Interviewer: The target is a type IV restriction endonuclease Mrr domain-containing protein from Clostridium perfringens.

Target sequence: MDDLDDRDFEIFCAEVFKKQGFKVFLTQETGDYGRDLIINDNIYVECKKFDENNSVGRPILQKLLGAMDMFNIEKGIVITTGKYSNTAKEAAKMSGKLILWDSKDLFKFLMADKKKAQKMIYR

Starting nanobody, numbered sequentially along the chain: QVQLVESGGGLVQAGDSLRLSCAASGRTSSRANTGWFRQALGKEREFVAVIFEIIRMMYYTDSVKGRFTISRDNAKNTVYLQMNSLKPEDTAVYYCARSSSGNILAFLAGLGIDYWGQGTQVTVSS

This is the structural model for those sequences.
């Protein structure tokens, strides 16, 4: 049940990036080195469908950063329906490689025109 | 197969509150969008409020923001629309709508709706 919810969220996020004109590869759950989407061949995305009060912590970010380092990727995105802990926000700031989105950010991205959507990724 | 049954409509005065209910039979998917549209006499059906399950977000049309609240009781498989500070311009037939698709933009446009309720009349007198 939770696996279906998680996969549906990953697919939804892929569809949002496709709608905005990005090239999207949706990974398989097995053997995918801890990332859910690959955008334009050079951006890794991790999607976490959490309950409103649950927080994405530093370990989730470290896993994505590890995959990025393995494949020489300099930009990553984390997307959650939950919140981010203060330590996760701090880690993302120190890394300088991660964009952290919640549901409001994802919705803004969905509703944006393509020029604004590009700026939300490549600013 | 899913059936949606609305209730809670009626005749009220401006400033009053009403709570609409949408009871559903059948299974809900994690991609479901459940919400409310309304149609005033002589006008097109318009979006009012929705719960986007895929992103766990409630969303409202601008004219009802701050006055209406959408919520859900999963045990009863029921979605509610609490309507406070009602105005004469809120007068309409209110329809419950459900989509199995996670397509948010389609839902907001009233497209890709799998199930519509029969509608419940809300009349707000001045």
């Amino acid at each position: 049940m939770d696996d279906l919810d998680d996969r549906d969220f990953e697919i939804f996020c892929a569809e949002v990036f496709k709608k905005q004109g990005f090239k999207v590869f949706l990974t398989q759950e097995t053997g995918d080195y801890g990332r859910d989407l690959i955008i334009n061949d050079n951006i890794y995305v991790e999607c976490k469908k959490f309950d409103e009060n649950n927080s994405v912590g530093r370990p989730i970010l470290q896993k994505l950063l590890g995959a990025m380092d393995m494949f020489n990727i300099e930009k990553g995105i984390v997307i959650t329906t939950g919140k981010y802990s203060n330590t996760a926000k701090e880690a993302a700031k120190m890394s300088g490689k991660l964009i952290l989105w919640d549901s409001k950010d994802l919705f803004k991205f969905l509703m944006a025109d393509k020029k604004k959507a590009q700026k939300m990724i490549y600013r | 197969q899913v059936q949606l049954v609305e209730s809670g409509g009626g005749l009220v005065q401006a400033g009053d509150s009403l709570r609409l209910s949408c009871a559903a039979s059948g299974r809900t998917s994690s991609r479901a969008n459940t919400g409310w549209f309304r149609q005033a006499l002589g006008k097109e059906r318009e979006f009012v409020a929705v719960i986007f399950e895929i992103i766990r977000m409630m969303y409202y049309t601008d004219s009802v923001k701050g006055r209406f609240t959408i919520s859900r009781d999963n045990a009863k498989n029921t979605v509610y629309l609490q309507m406070n500070s009602l105005k004469p311009e809120d007068t309409a037939v209110y329809y419950c709508a459900r989509s199995s698709s996670g397509n948010i933009l389609a839902f907001l446009a009233g497209l890709g709706i799998d199930y519509w309720g029969q509608g419940t009349q809300v009349t707000v007198s001045s």

Designer: All structures and binding changes here are computed predictions, not measurements.

Interviewer: Would you expect I54->D to loosen the binder's hold?

Designer: Yes, the predicted hold is far looser. I54, in CDR2, lies against the target's D8 and F12, and with aspartate the model finds no reliable pose. A negative charge beside an acid and an aromatic ring is probably a poor fit. The starting sequence remains the working design.

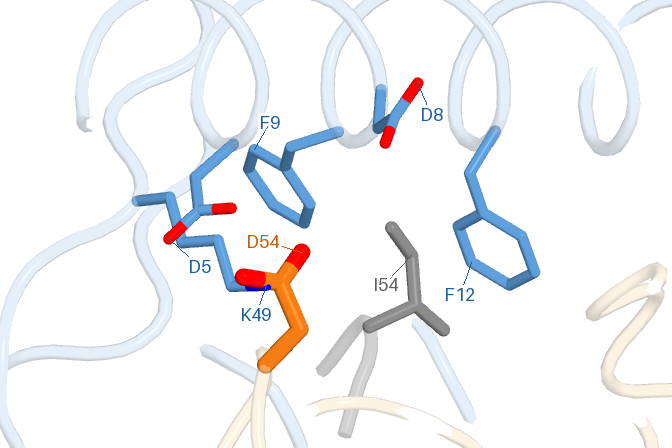
I54->D overlaid on the earlier pose near target D8, F12 and K49, with old side chains gray, new ones orange and target residues blue. Each close-up shows one of several predicted models, with close polar atoms joined by dashes; the discussion ignores those that don't recur across predictions.

Interviewer: Characterise the effect of L108->M.

Designer: Unfavourable: predicted binding suffers. This CDR3 leucine rests on the target's M111, which methionine only grazes. Some contacts appear elsewhere, but the binder's R56 loses its salt bridge to target D51. The branched side chain may seat better, so L108 stays.

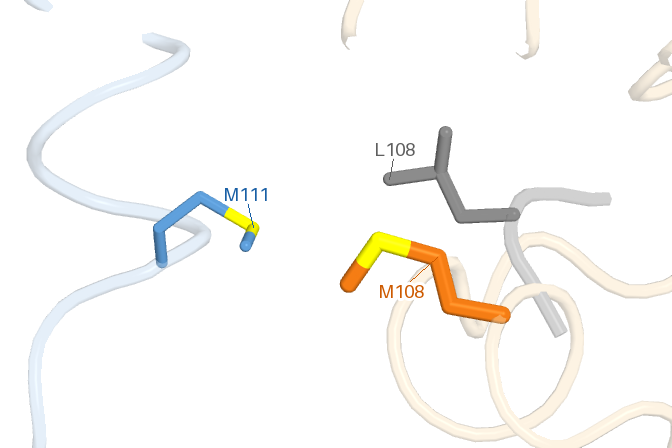
L108->M beside target M111.

Interviewer: If the binder carried I54->L/I104->R, would binding get stronger?

Designer: No, it is expected to weaken greatly, with no dependable pose. I104, in CDR3, normally meets the target's F12 and L110, a greasy site likely to resist a charge. The change of shape at binder position 54 could also matter. Both isoleucines stay.

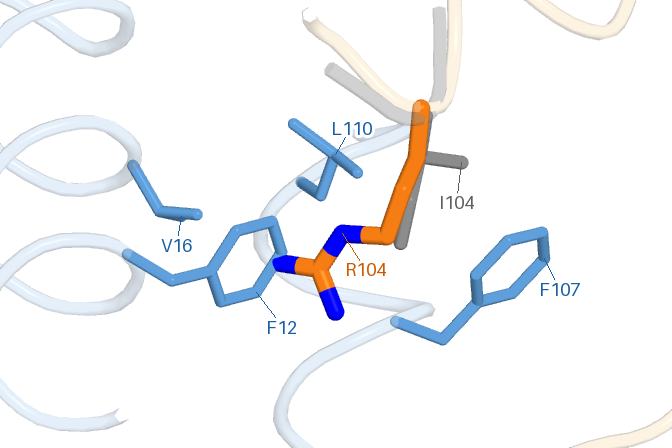
I104->R overlaid on the earlier pose near target F12, V16, F107 and L110.

Interviewer: Give a verdict on S30->R/A32->F: tighter, looser or the same?

Designer: Tighter, in the prediction. In CDR1, S30 hydrogen-bonds to the target's D5 and D8, whereas arginine forms a salt bridge with D8 and leans on L4. A32 has no stable partner, but phenylalanine reaches target L4, as does the binder's I54 now. Charge pairing and nonpolar cover may both help. This becomes the working design.

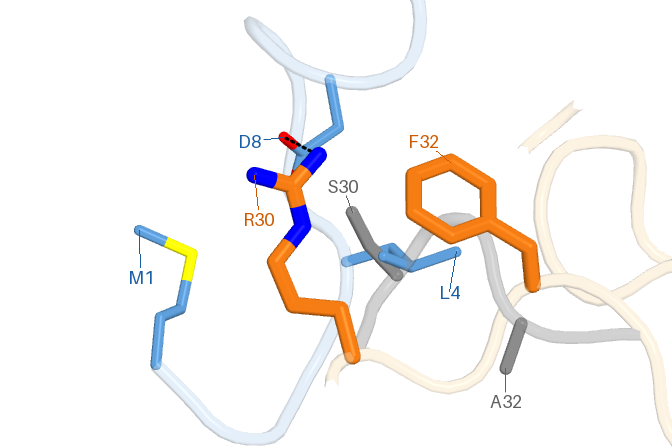
S30->R/A32->F near target M1, L4 and D8, with the old binder overlaid on the new pose.

Interviewer: Rate R30->Y/F32->L/I104->P.

Designer: Most likely harmful to predicted binding. Tyrosine touches the target's D2 and L4 but gives up the D8 salt bridge, and leucine loses phenylalanine's contact with L4. Proline still meets target F12 and L110. That points toward the CDR1 losses, though proline could also strain its loop. None is kept.

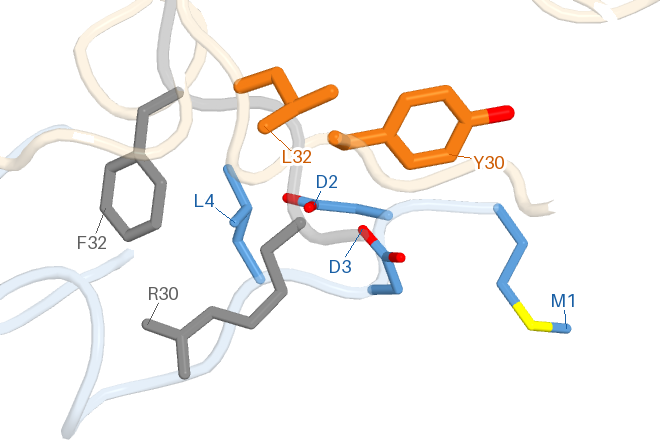
R30->Y/F32->L near target M1, D2, D3 and L4, with the old binder overlaid on the new pose.

Interviewer: What does L105->H do to affinity?

Designer: It lowers the predicted affinity. This CDR3 leucine nestles against the target's K19, L110 and M111, while the more polar histidine holds no lasting contact. The binder's R56 also loses its hydrogen bond to the backbone of target F50. Leucine seems better suited here, and stays.

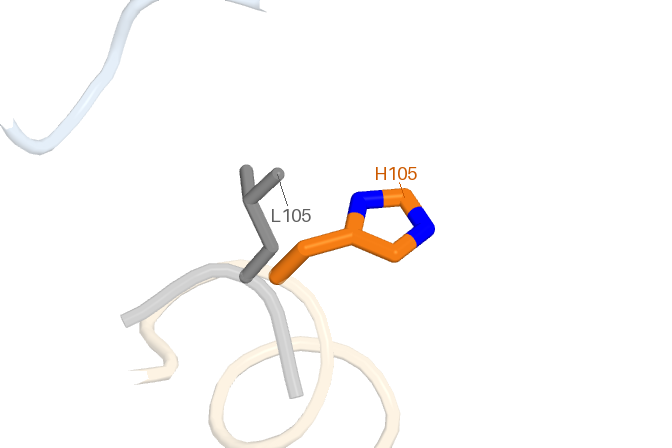
L105->H, with the old binder overlaid on the new pose and no target residue near enough to draw.

Interviewer: Would you expect M57->I to loosen the hold?

Designer: No, the modelled hold tightens. Methionine at this CDR2 position touches the target's F107, and isoleucine keeps that contact while adding S103. A stiffer, branched side chain may sit more snugly against that helix. I57 joins the working design.

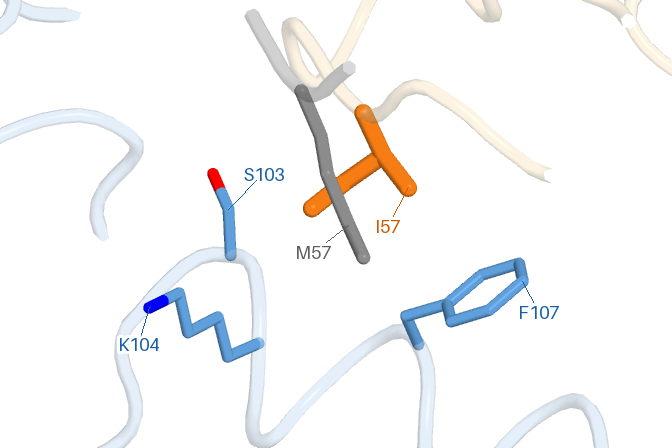
M57->I beside target S103, K104 and F107.

Interviewer: Characterise the effect of S29->Y.

Designer: Neutral: predicted binding is essentially unaltered. This CDR1 serine only brushes the target's M1 and D3, and tyrosine finds no regular partner, so there seems little to gain or lose. S29 stays.

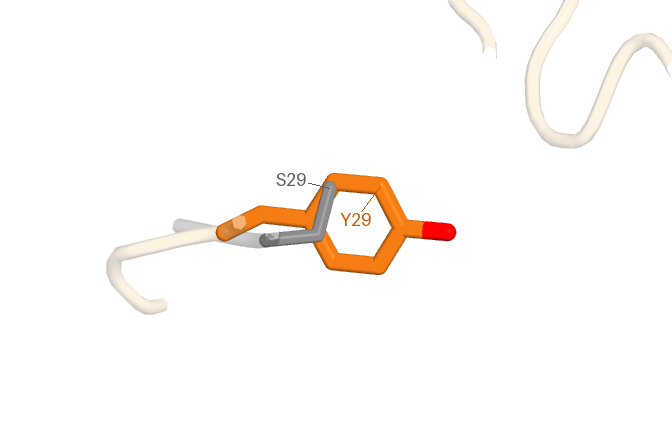
S29->Y, with no target residue near enough to draw.

Interviewer: Would T28->I/F32->L make binding stronger?

Designer: No, it is predicted to weaken instead. Isoleucine drops the faint contacts that T28, in CDR1, makes with target M1 and D3. In this comparison, neither phenylalanine nor leucine at binder position 32 touches the target consistently, so the contacts don't explain the decline. Neither substitution is kept.

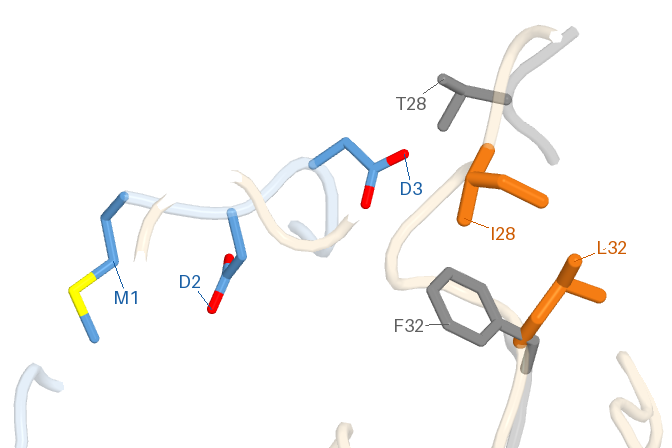
T28->I/F32->L near target M1, D2 and D3.

Interviewer: What is your verdict on I55->T/R56->K?

Designer: Much looser in the prediction, with no trustworthy pose. In CDR2, I55 sits against the target's F12 and F107, and its backbone hydrogen-bonds to S103. R56 hydrogen-bonds to the backbones of target F50 and T81. Threonine offers less nonpolar surface, and lysine keeps the charge but lacks arginine's broad array of hydrogen-bond donors. Either could be responsible, and the working design is unchanged.

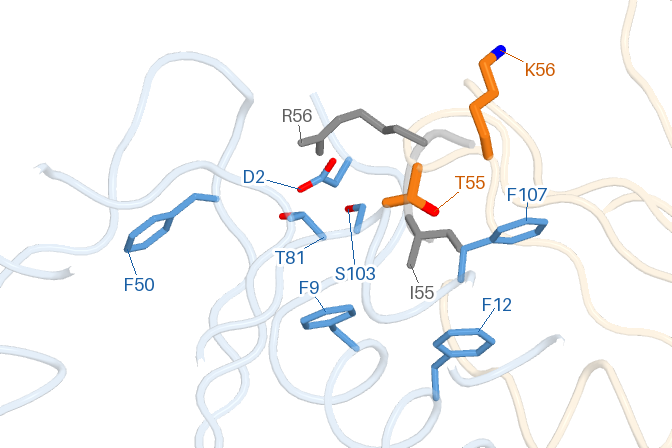
I55->T/R56->K near target F9, F12, F50, T81, S103 and F107.

Interviewer: How do you rate F52->V?

Designer: Most likely beneficial, going by the model. This CDR2 phenylalanine presses on the target's F107, which valine scarcely reaches. The binder's I55 gains target F9, while its I104 loses F12. The smaller side chain may let the loop settle differently, though the contacts give no clear reason. V52 enters the working design.

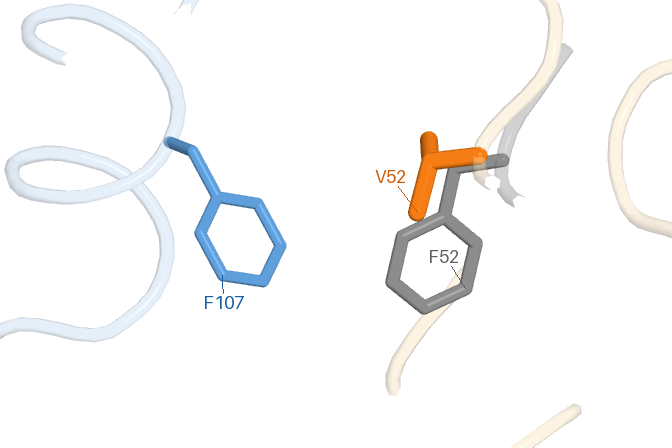
F52->V beside target F107.

Interviewer: What does F32->A/I57->M do to affinity?

Designer: It sharply lowers the computed affinity. Both positions return to their starting residues. Alanine loses the contact F32 makes here with target L4, while methionine touches target S103, K104 and F107 just as isoleucine does. The binder's R56 also ends up near the like-charged target K49. Uncovering L4 is a plausible cost, but the substitutions can't be separated. F32 and I57 stay.

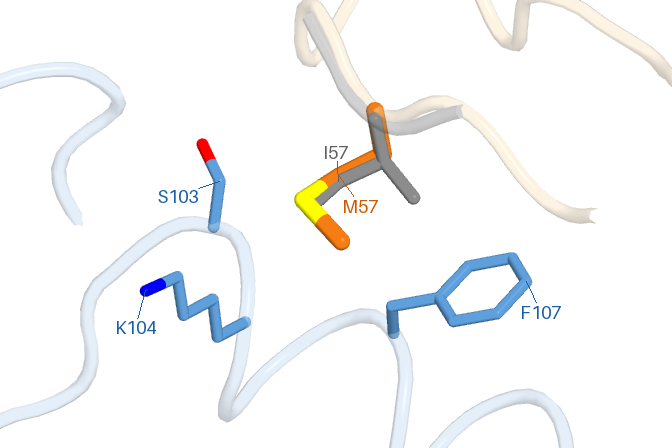
I57->M beside target S103, K104 and F107.

Interviewer: Would you expect T28->I alone to loosen the hold?

Designer: No, the predicted hold is about the same. Either side chain just skims the target's D3. This hints that F32->L accounts for the decline when the two are paired, although the working design has since changed. T28 stays.

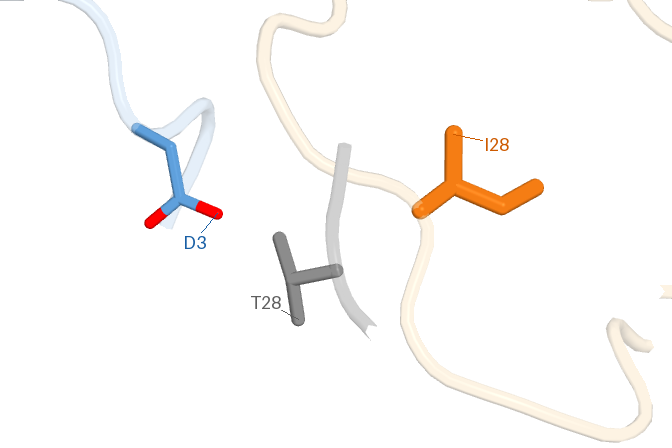
T28->I beside target D3.

Interviewer: Characterise the effect of R30->H.

Designer: Unfavourable: modelled binding suffers. Histidine keeps the contact with target L4 but loses the salt bridge to D8, despite a new contact between binder L108 and target M111. Shorter and mostly uncharged, it probably can't pair with the acid as arginine does. R30 stays.

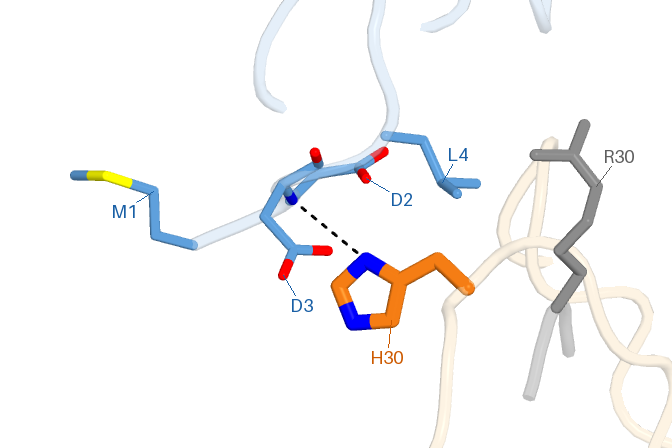
R30->H near target M1, D2, D3 and L4, with the old binder overlaid on the new pose.

Interviewer: If the binder carried R31->T/G102->V/I104->L, would binding get stronger?

Designer: Yes, it is predicted to strengthen. In CDR3, G102 hardly reaches the target's F12, whereas valine rests on F12 and E15. Leucine keeps I104's contact with target L110 and adds F107. In CDR1, threonine gives up R31's hydrogen bonds to target M1 and D2, only grazing D2 and L4. Binder L105 also loses target M111. Fuller nonpolar packing may outweigh those losses, but no single substitution can take the credit. All three are kept.

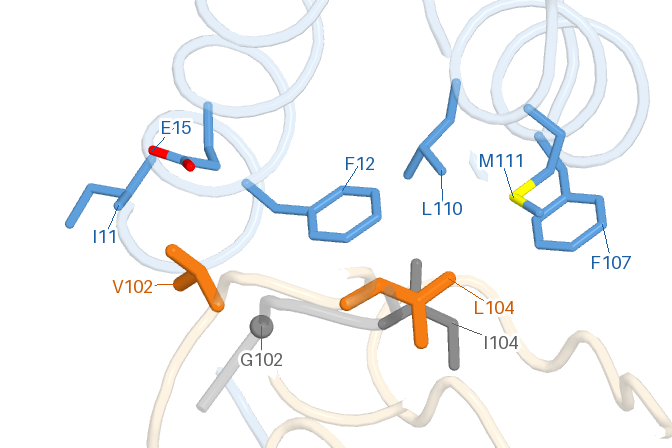
G102->V/I104->L near target I11, F12, E15, F107, L110 and M111.

Interviewer: Which design comes out best overall?

Designer: That one, with a confidently modelled interface and far better predicted binding than the start. It carries S30->R/R31->T/A32->F/F52->V/M57->I/G102->V/I104->L.

Final sequence: QVQLVESGGGLVQAGDSLRLSCAASGRTSRTFNTGWFRQALGKEREFVAVIVEIIRIMYYTDSVKGRFTISRDNAKNTVYLQMNSLKPEDTAVYYCARSSSVNLLAFLAGLGIDYWGQGTQVTVSS

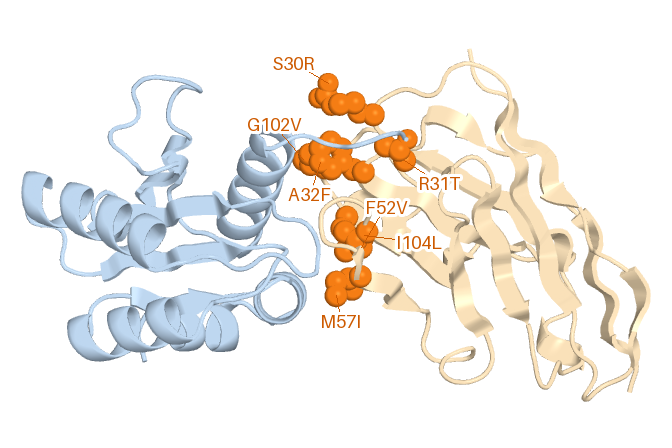
The final complex, with the target pale blue, the binder pale orange and side chains that differ from the start as orange spheres.

Interviewer: What does this target want from a binder?

Designer: The predictions favour nonpolar cover over the target's helical patch of F9, F12, F107 and L110. The binder supplies it through I54, I55 and I57 in CDR2 and V102 and L104 in CDR3, with L105 against target K19. Bigger isn't always better: valine outperforms phenylalanine at binder position 52.

Around that patch, they favour binder R30 paired with target D8, a large aromatic at binder position 32 over target L4, and binder R56 bonding to the backbones of target F50 and T81. In the final model, the binder's K76 and R98 also form salt bridges with target D3 and D2 respectively, though neither position is varied.

Binder positions 28 and 29 appear tolerant of the substitutions tried. The predictions argue against charged or polar side chains at the binder's nonpolar contacts, methionine at 57 or 108, and losing the salt bridge at 30. They also caution against shrinking F32 or altering the I55 and R56 pair, although that evidence comes only from combined substitutions.